Designing a minibinder against an isochorismatase-like domain-containing protein from Actinomycetes

Target sequence, which may be one domain of the protein: MTDTQTPGTPALLVVDVQRDVIAESIHPEATVETIRGLVERARARSVPVIWVRHHADEELVLGSDGWQIVPELDPGEDPVVEKRYGDSFADTDLQDQLRRVGADGVVLCGAQTDACIRGTFYGALYRGYPVTLVSDAHTTGDLRPWGAPVGPEESIALLNLYAENTSLPGVRGSVVTAAEAFGD

Starting binder, 93 residues: GSSASDSDRSLFGRMRALGRELRETAAALKAAGLDSDAEIDAALDELVAKMQEKYPGIAGSDKPDESPEQRRALVDEVVAWLREQVRVILARL

A model of the two together, with the target as the first chain:
């Protein structure tokens, strides 16, 4: 057994930063601007960027305006993975996309914290990818109308806590701020 | 039509469905020139009732042993939270 699993090339996963998803989340402008900066920094350092986009039958309908990635962000020629479940790997080609770009780790941002970000964080870990969550680049909406005991600020803080403190055999979660990501 | 997919019925699909209905409610209020707390709350009572028919769990709709008073209190709590969101939406229209 070797502890020489050198951090390889991470990929930046930008998950579900779509018009109607962000509209339902707190701090929408600040989060999108932070993610825009992450994408710029990733590209400047030749870090692959992969976009994930959610769709369903009655909301976020494929091709609808609300389903589109927010206009402040431009995928350009980056891969875009379409999904229907909270884990971005579930029933998608995301793992194939990661292999194609040579990524052996994931830097994660997007929405929603307690749905697709949480699902993708663990989905990546269970598939053997180290995951770095960008603590100030994910957001969510208010689930208290649906029985949640806390609001969205607490959900964000809890996922950051969990990401910093989750280990599996051979991989772990970690947390950085957007300012720290892709530094040095 | 068809029934909503598993994704539409998920907690997060339901949250987004509520948000969409909330924006439609705010637009209707603006079009009618209604913006008092009482008028907003009345529209939100109708919205919550509509959502309770389609989706389990909003304002405690899946809790089997609640008295009418307890159900009213849960609805009032949700309406108060949604009123703040309606105020933000109306300020932007």

The site includes an acidic target loop at D57, E58 and E59, a patch around target V21, H54 and Q112, and a largely nonpolar surface formed by target L143, P145 and W146. The binder's helix 1 meets the acidic loop and helix 2 runs across the site. Helices 3 and 4 and the loop between them gather around target P145 and W146.

All structures and outcomes here are computed, and none has been measured. Every replacement is in the binder, and each variant is compared with the working design, the best one so far.

1. What does F12D do in helix 2? Prediction: The modelled interface is about as good as before. Binder F12 lies against target D114, A115 and L143, whereas aspartate reaches only A115. Elsewhere, binder R20 gains a salt bridge to target E59, which may offset the lost packing. The starting binder remains the working design.

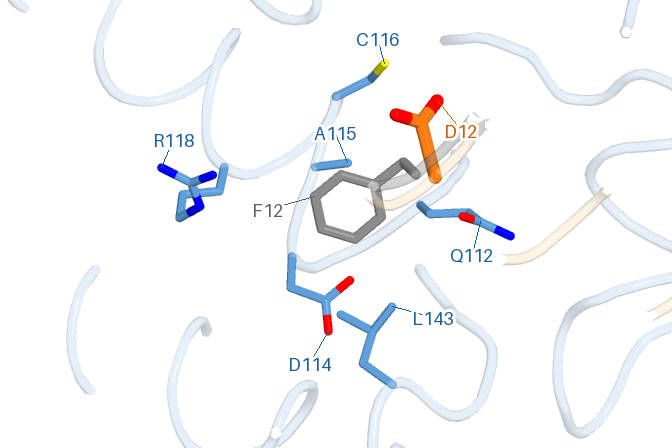
F12D near target D114, A115 and L143, with the old side chain gray, the new one orange and target residues blue. The close-ups each come from a single predicted structure, whose polar contacts are dashed; the text follows the consensus of the predictions, so the two can differ.

2. How does M15N, also in helix 2, fare? Prediction: It is strongly favored by the calculation. Methionine rests on target G141 and L143. Asparagine keeps the L143 contact, reaches target W146 and hydrogen bonds to it, while binder F12 leaves target D114 and settles against V21, H54 and L60. The short amide probably suits the tryptophan's polar group, and the new packing of binder F12 may help too. M15N is carried forward.

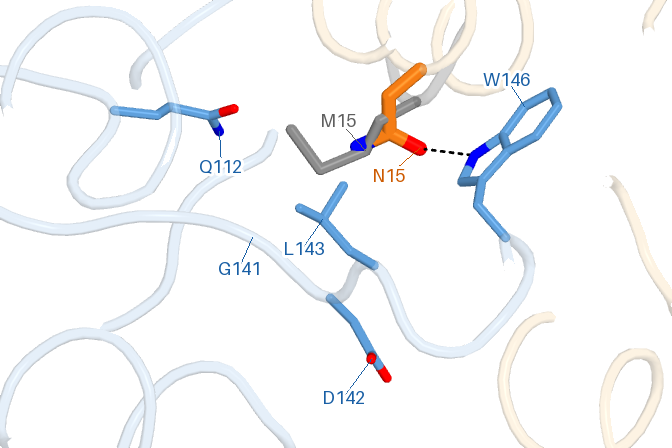
M15N beside target G141, L143 and W146.

3. What happens with I58E, in the loop after helix 3? Prediction: Predicted affinity decreases sharply. Isoleucine sits against target W146, but glutamate finds no lasting partner. Binder Y55 also loses that tryptophan, and binder A59 loses its backbone hydrogen bond to target P145. A charge seems poorly suited to holding this loop on a nonpolar surface. The working design keeps I58.

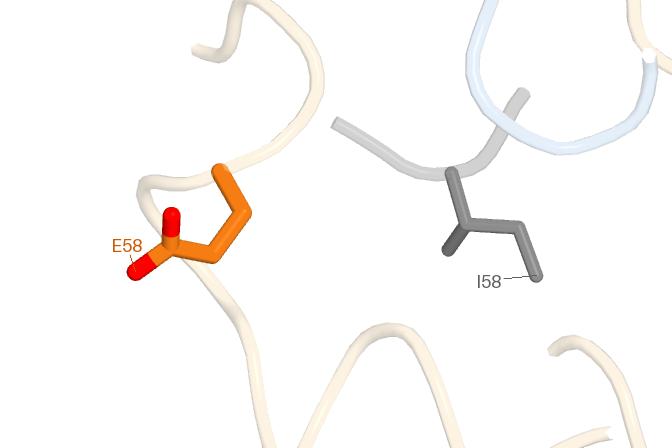
I58E, with the old binder laid onto the new pose and no target residue near enough to draw.

4. What is the effect of A4W/G13H/K54N/I58W? Prediction: The modelled interface deteriorates greatly. Binder H13 hydrogen bonds to target H54, and binder W58 covers target P145 as well as W146. However, binder position 4 loses target D57, position 54 loses its salt bridge to target E58, and binder S7 and D8 give up hydrogen bonds. The losses apparently outweigh the gains, though no single replacement can be blamed. None is kept.

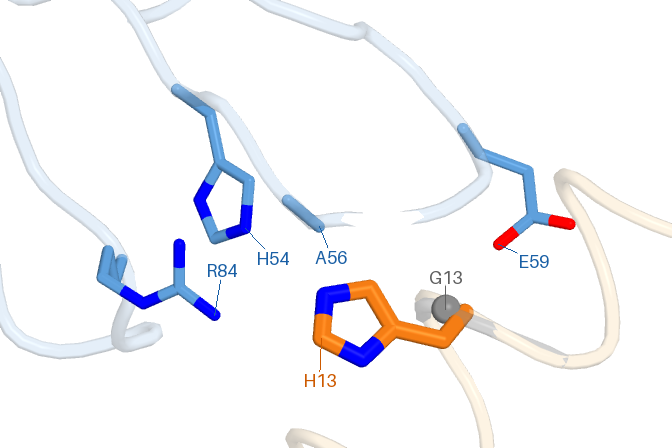
G13H near target H54, A56 and E59.

5. What follows from R16M/R20M in helix 2? Prediction: The pair is predicted to impair binding severely. Binder R16 forms a salt bridge with target E24 and a hydrogen bond with target Q112, while binder R20 pairs with target E59. The variant cannot be placed reliably, so its contacts are unknown. Removing both positive charges beside an acidic surface may be the cause, but their separate roles are unresolved. The variant is set aside.

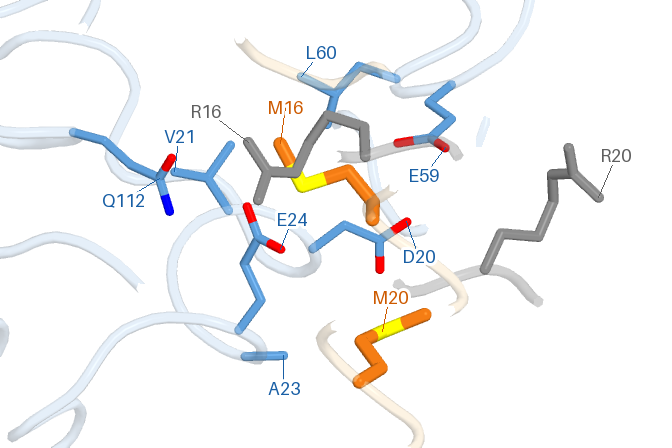
R16M/R20M with target E24, E59 and Q112.

6. How does the binder respond to I58R? Prediction: The calculation strongly disfavors it. Arginine fails to keep the isoleucine's contact with target W146, and binder Y55 and A59 again lose their links to target W146 and P145. Since both charges behave alike, the likely problem is lost nonpolar packing. The working design is unchanged.

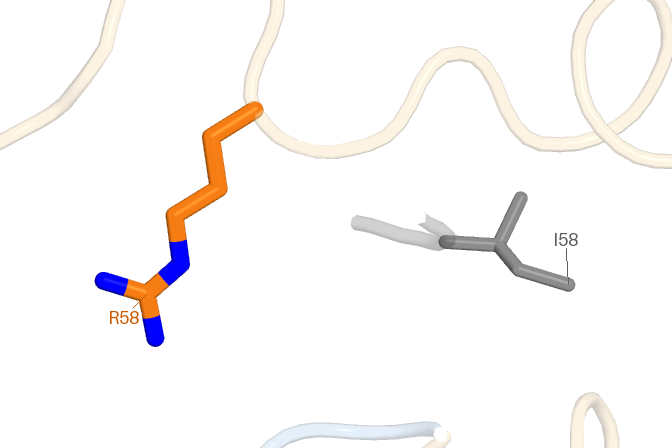
I58R, with the old binder overlaid on the new pose and no target residue within drawing range.

7. What does R16V/E66Y bring? Prediction: Predicted affinity increases. Binder V16 still lies against target E59 and L60, but lacks the arginine's bonds to target E24 and Q112. Binder loop position 66 has no stable contact before or after. The contacts do not explain the gain, and neither replacement can be credited alone, although R16 appears dispensable in this setting. Both join the working design.

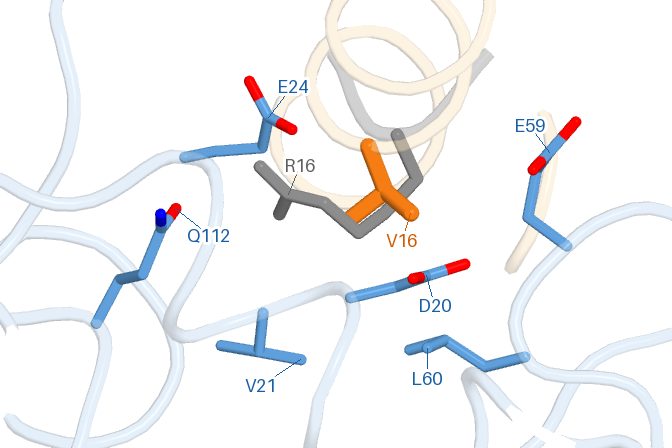
R16V near target E24, E59, L60 and Q112.

8. What does F12H do at this stage? Prediction: The modelled interface deteriorates markedly. Binder F12 now sits among target V21, H54, L60, Q112, A115 and C116. Histidine hydrogen bonds to target Q112 but loses L60, and binder S7 and D8 lose hydrogen bonds to target H54, R84 and E58. Phenylalanine may matter more in this pocket than in its starting arrangement, where aspartate is tolerated. F12 stays.

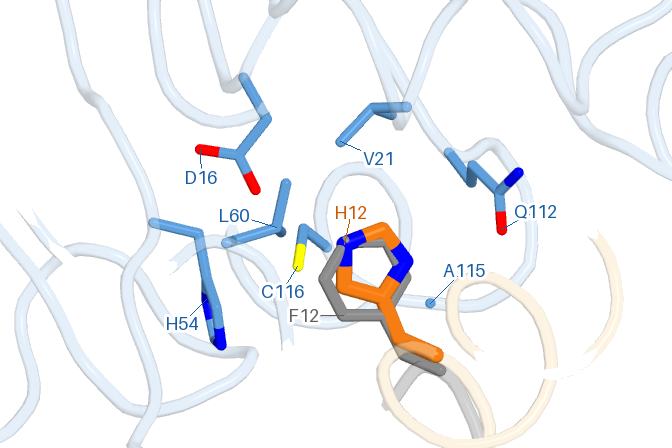
F12H among target V21, H54, L60 and Q112.

9. And if the variant is F12H/A17E/R23H/R92H? Prediction: There is a large decrease in predicted affinity. Binder H12 again misses target L60. Binder A17 touches target E59, whereas E17 puts a negative charge near target E58. The histidines at binder positions 23 and 92 give up salt bridges to target D20, E24 and E29, and helix 1 loses hydrogen bonds. A poorer charge match plausibly contributes, but F12H is already strongly disfavored alone. Nothing is carried forward.

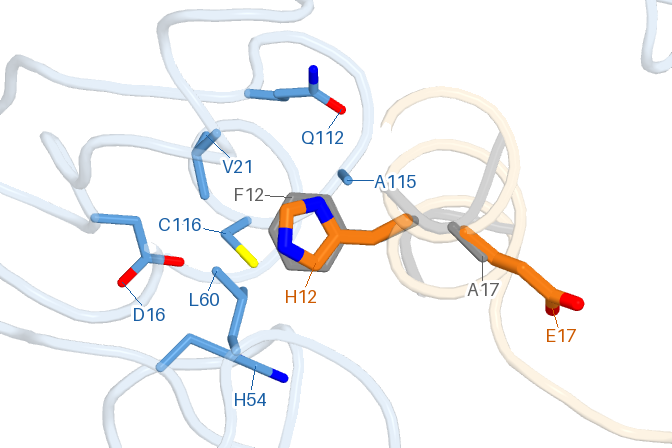
F12H/A17E with target V21, H54, L60 and Q112.

10. How does L18T/I58T compare? Prediction: It is heavily disfavored by the calculation. Binder L18, in helix 2, and I58 both lean on target P145 and W146. Binder T18 only grazes the tryptophan and T58 still contacts it, but neither reaches the proline. The hydrogen bonds from binder N15 and A59 to this surface also disappear. The smaller, more polar threonines probably cover it too thinly, and the working design takes neither.

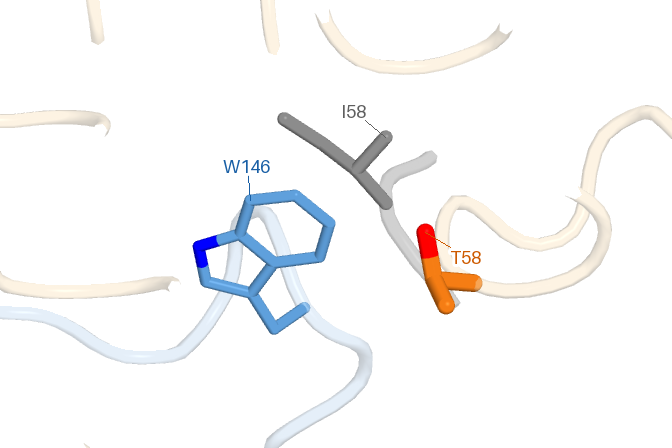
I58T beside target W146, with the old binder laid onto the new pose.

11. What comes of N15T/A17P/L18K/I58L? Prediction: Predicted affinity falls steeply. The original residues contact target E59, L143, P145 and W146, but the variant has no dependable placement to compare. Proline may distort helix 2, lysine brings charge to a nonpolar contact, and threonine may miss the hydrogen bond to target W146. These possibilities cannot be separated, and the set is dropped.

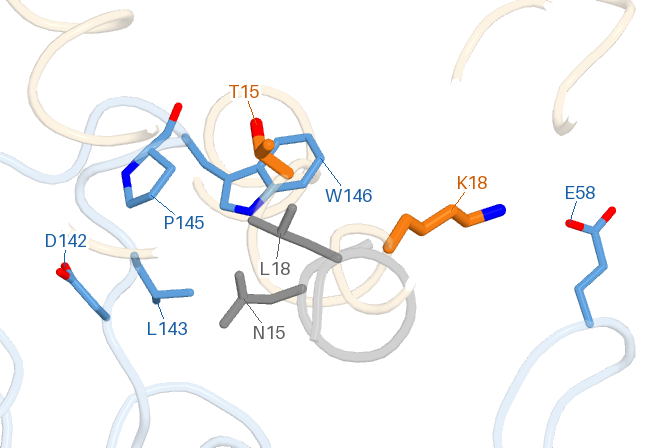
N15T/L18K near target L143, P145 and W146, with the variant laid onto the earlier design's pose.

12. Where does D8N/F12Q lead? Prediction: The modelled interface becomes much worse. Despite the like charges nearby, binder D8 hydrogen bonds to the backbone of target D57, E58 and E59, while N8 makes no persistent contact. Binder Q12 hydrogen bonds to target D16 and Q112 but loses the ring's packing against target H54, L60 and A115. The new polar bonds seem insufficient to cover the combined losses. Neither replacement is retained.

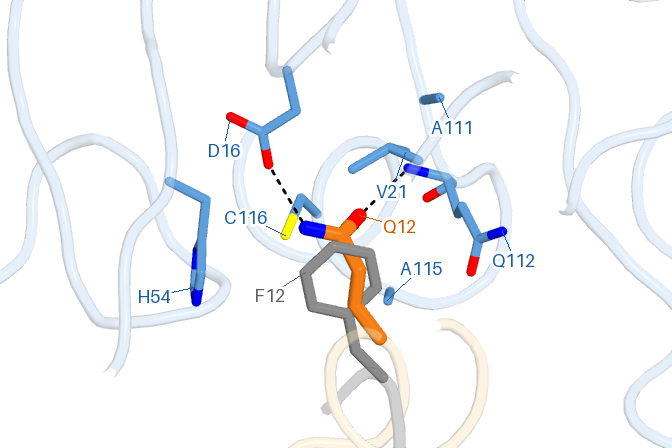
F12Q with target D16, V21, H54 and Q112.

13. What about F12Y/R23Y/G57L/I58M? Prediction: This set is predicted to impair binding greatly. It alters the binder's pocket residue, the arginine paired with target D20 and E24, and two loop residues beside target P145 and W146. The resulting arrangement is too uncertain to read contacts from. Crowding and lost charge pairing are both possible causes. The working design stands.

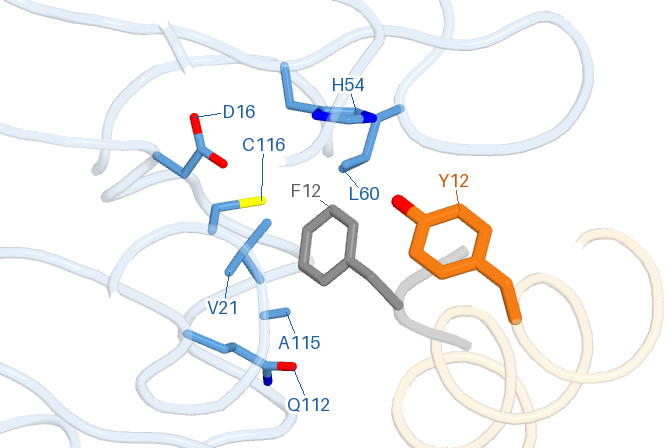
F12Y among target V21, H54, L60 and Q112, with the variant overlaid on the earlier design's pose.

14. What is the result of A59L/W81F? Prediction: The calculation disfavors it by a wide margin. Binder L59 preserves the backbone hydrogen bond to target P145. In helix 4, binder W81 lies against target R144 and P145, whereas F81 meets target D142 and P145. Binder N15 gains a hydrogen bond to the backbone of target D142. These modest shifts do not account for so large an effect. The pair is left out.

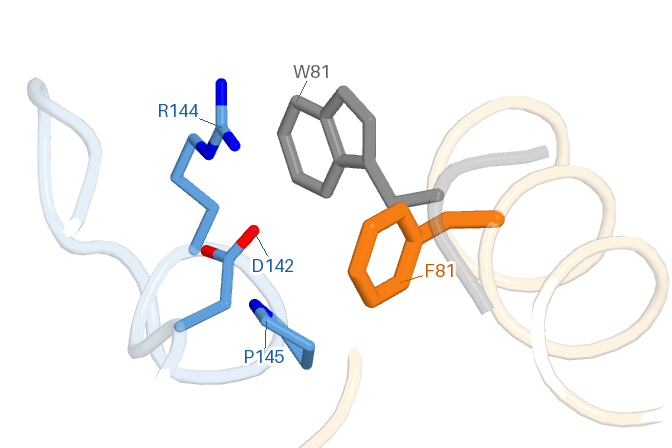
W81F beside target D142, R144 and P145.

15. How does G13V/P56R/I58F/W81I fare? Prediction: The modelled interface improves. Binder G13 only brushes target E59, while V13 rests against both A56 and E59. Binder F58 keeps target P145 and W146, binder I81 keeps target R144 but loses P145, and binder position 56 still hardly reaches target W146. Binder S7 and I89 gain packing on target R84 and E24 respectively, although S7 and D8 lose some hydrogen bonding. Added nonpolar contact may explain the gain, but no replacement is isolated. All four are kept.

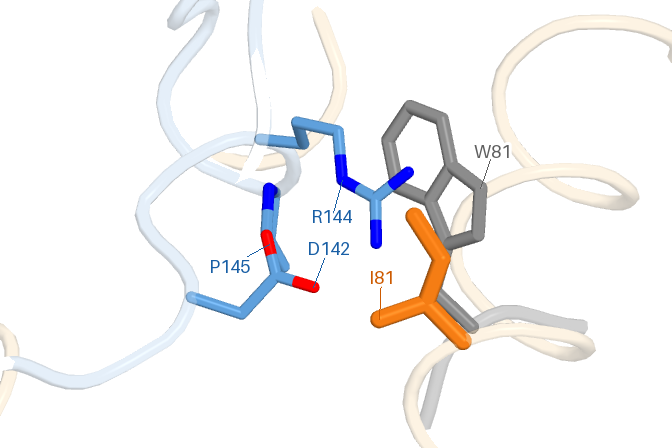
W81I beside target D142, R144 and P145.

The best design overall is variant 15, which carries G13V/M15N/R16V/P56R/I58F/E66Y/W81I. Its predicted interface is confident and far better than that of the starting binder.

Final sequence: GSSASDSDRSLFVRNVALGRELRETAAALKAAGLDSDAEIDAALDELVAKMQEKYRGFAGSDKPDYSPEQRRALVDEVVAILREQVRVILARL

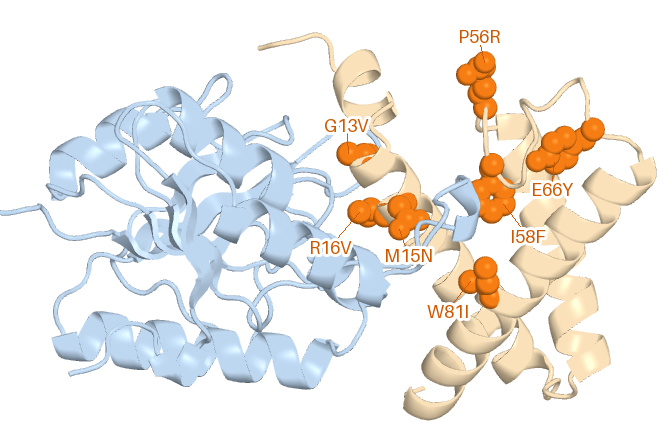
The final complex, with the target pale blue, the binder pale orange and side chains that differ from the start as orange spheres.

What does this target want from a binder? The predictions favor a largely nonpolar cover over target P145 and W146, built from binder L11, L18, M51, Y55, V78 and isoleucine or phenylalanine at 58. Hydrogen bonds from the amide of binder N15 and the backbone of A59 complete it, and M15N is the only gain traced to a single replacement. With N15 present, the calculation prefers phenylalanine at binder position 12, in the pocket by target V21, H54 and L60.

Along the target's acidic surface, the favored design keeps binder D8 for backbone hydrogen bonds and R20, R23, K54 and R92 for salt bridges. Compact valines fit at binder positions 13 and 16, though each is tested only in combination.

The predictions argue most directly against either charge at binder position 58 and histidine at 12. Combined replacements also caution against polar residues at binder position 18, proline or an acid at 17, replacing D8, pairing A59L with W81F, and removing several positive charges at once.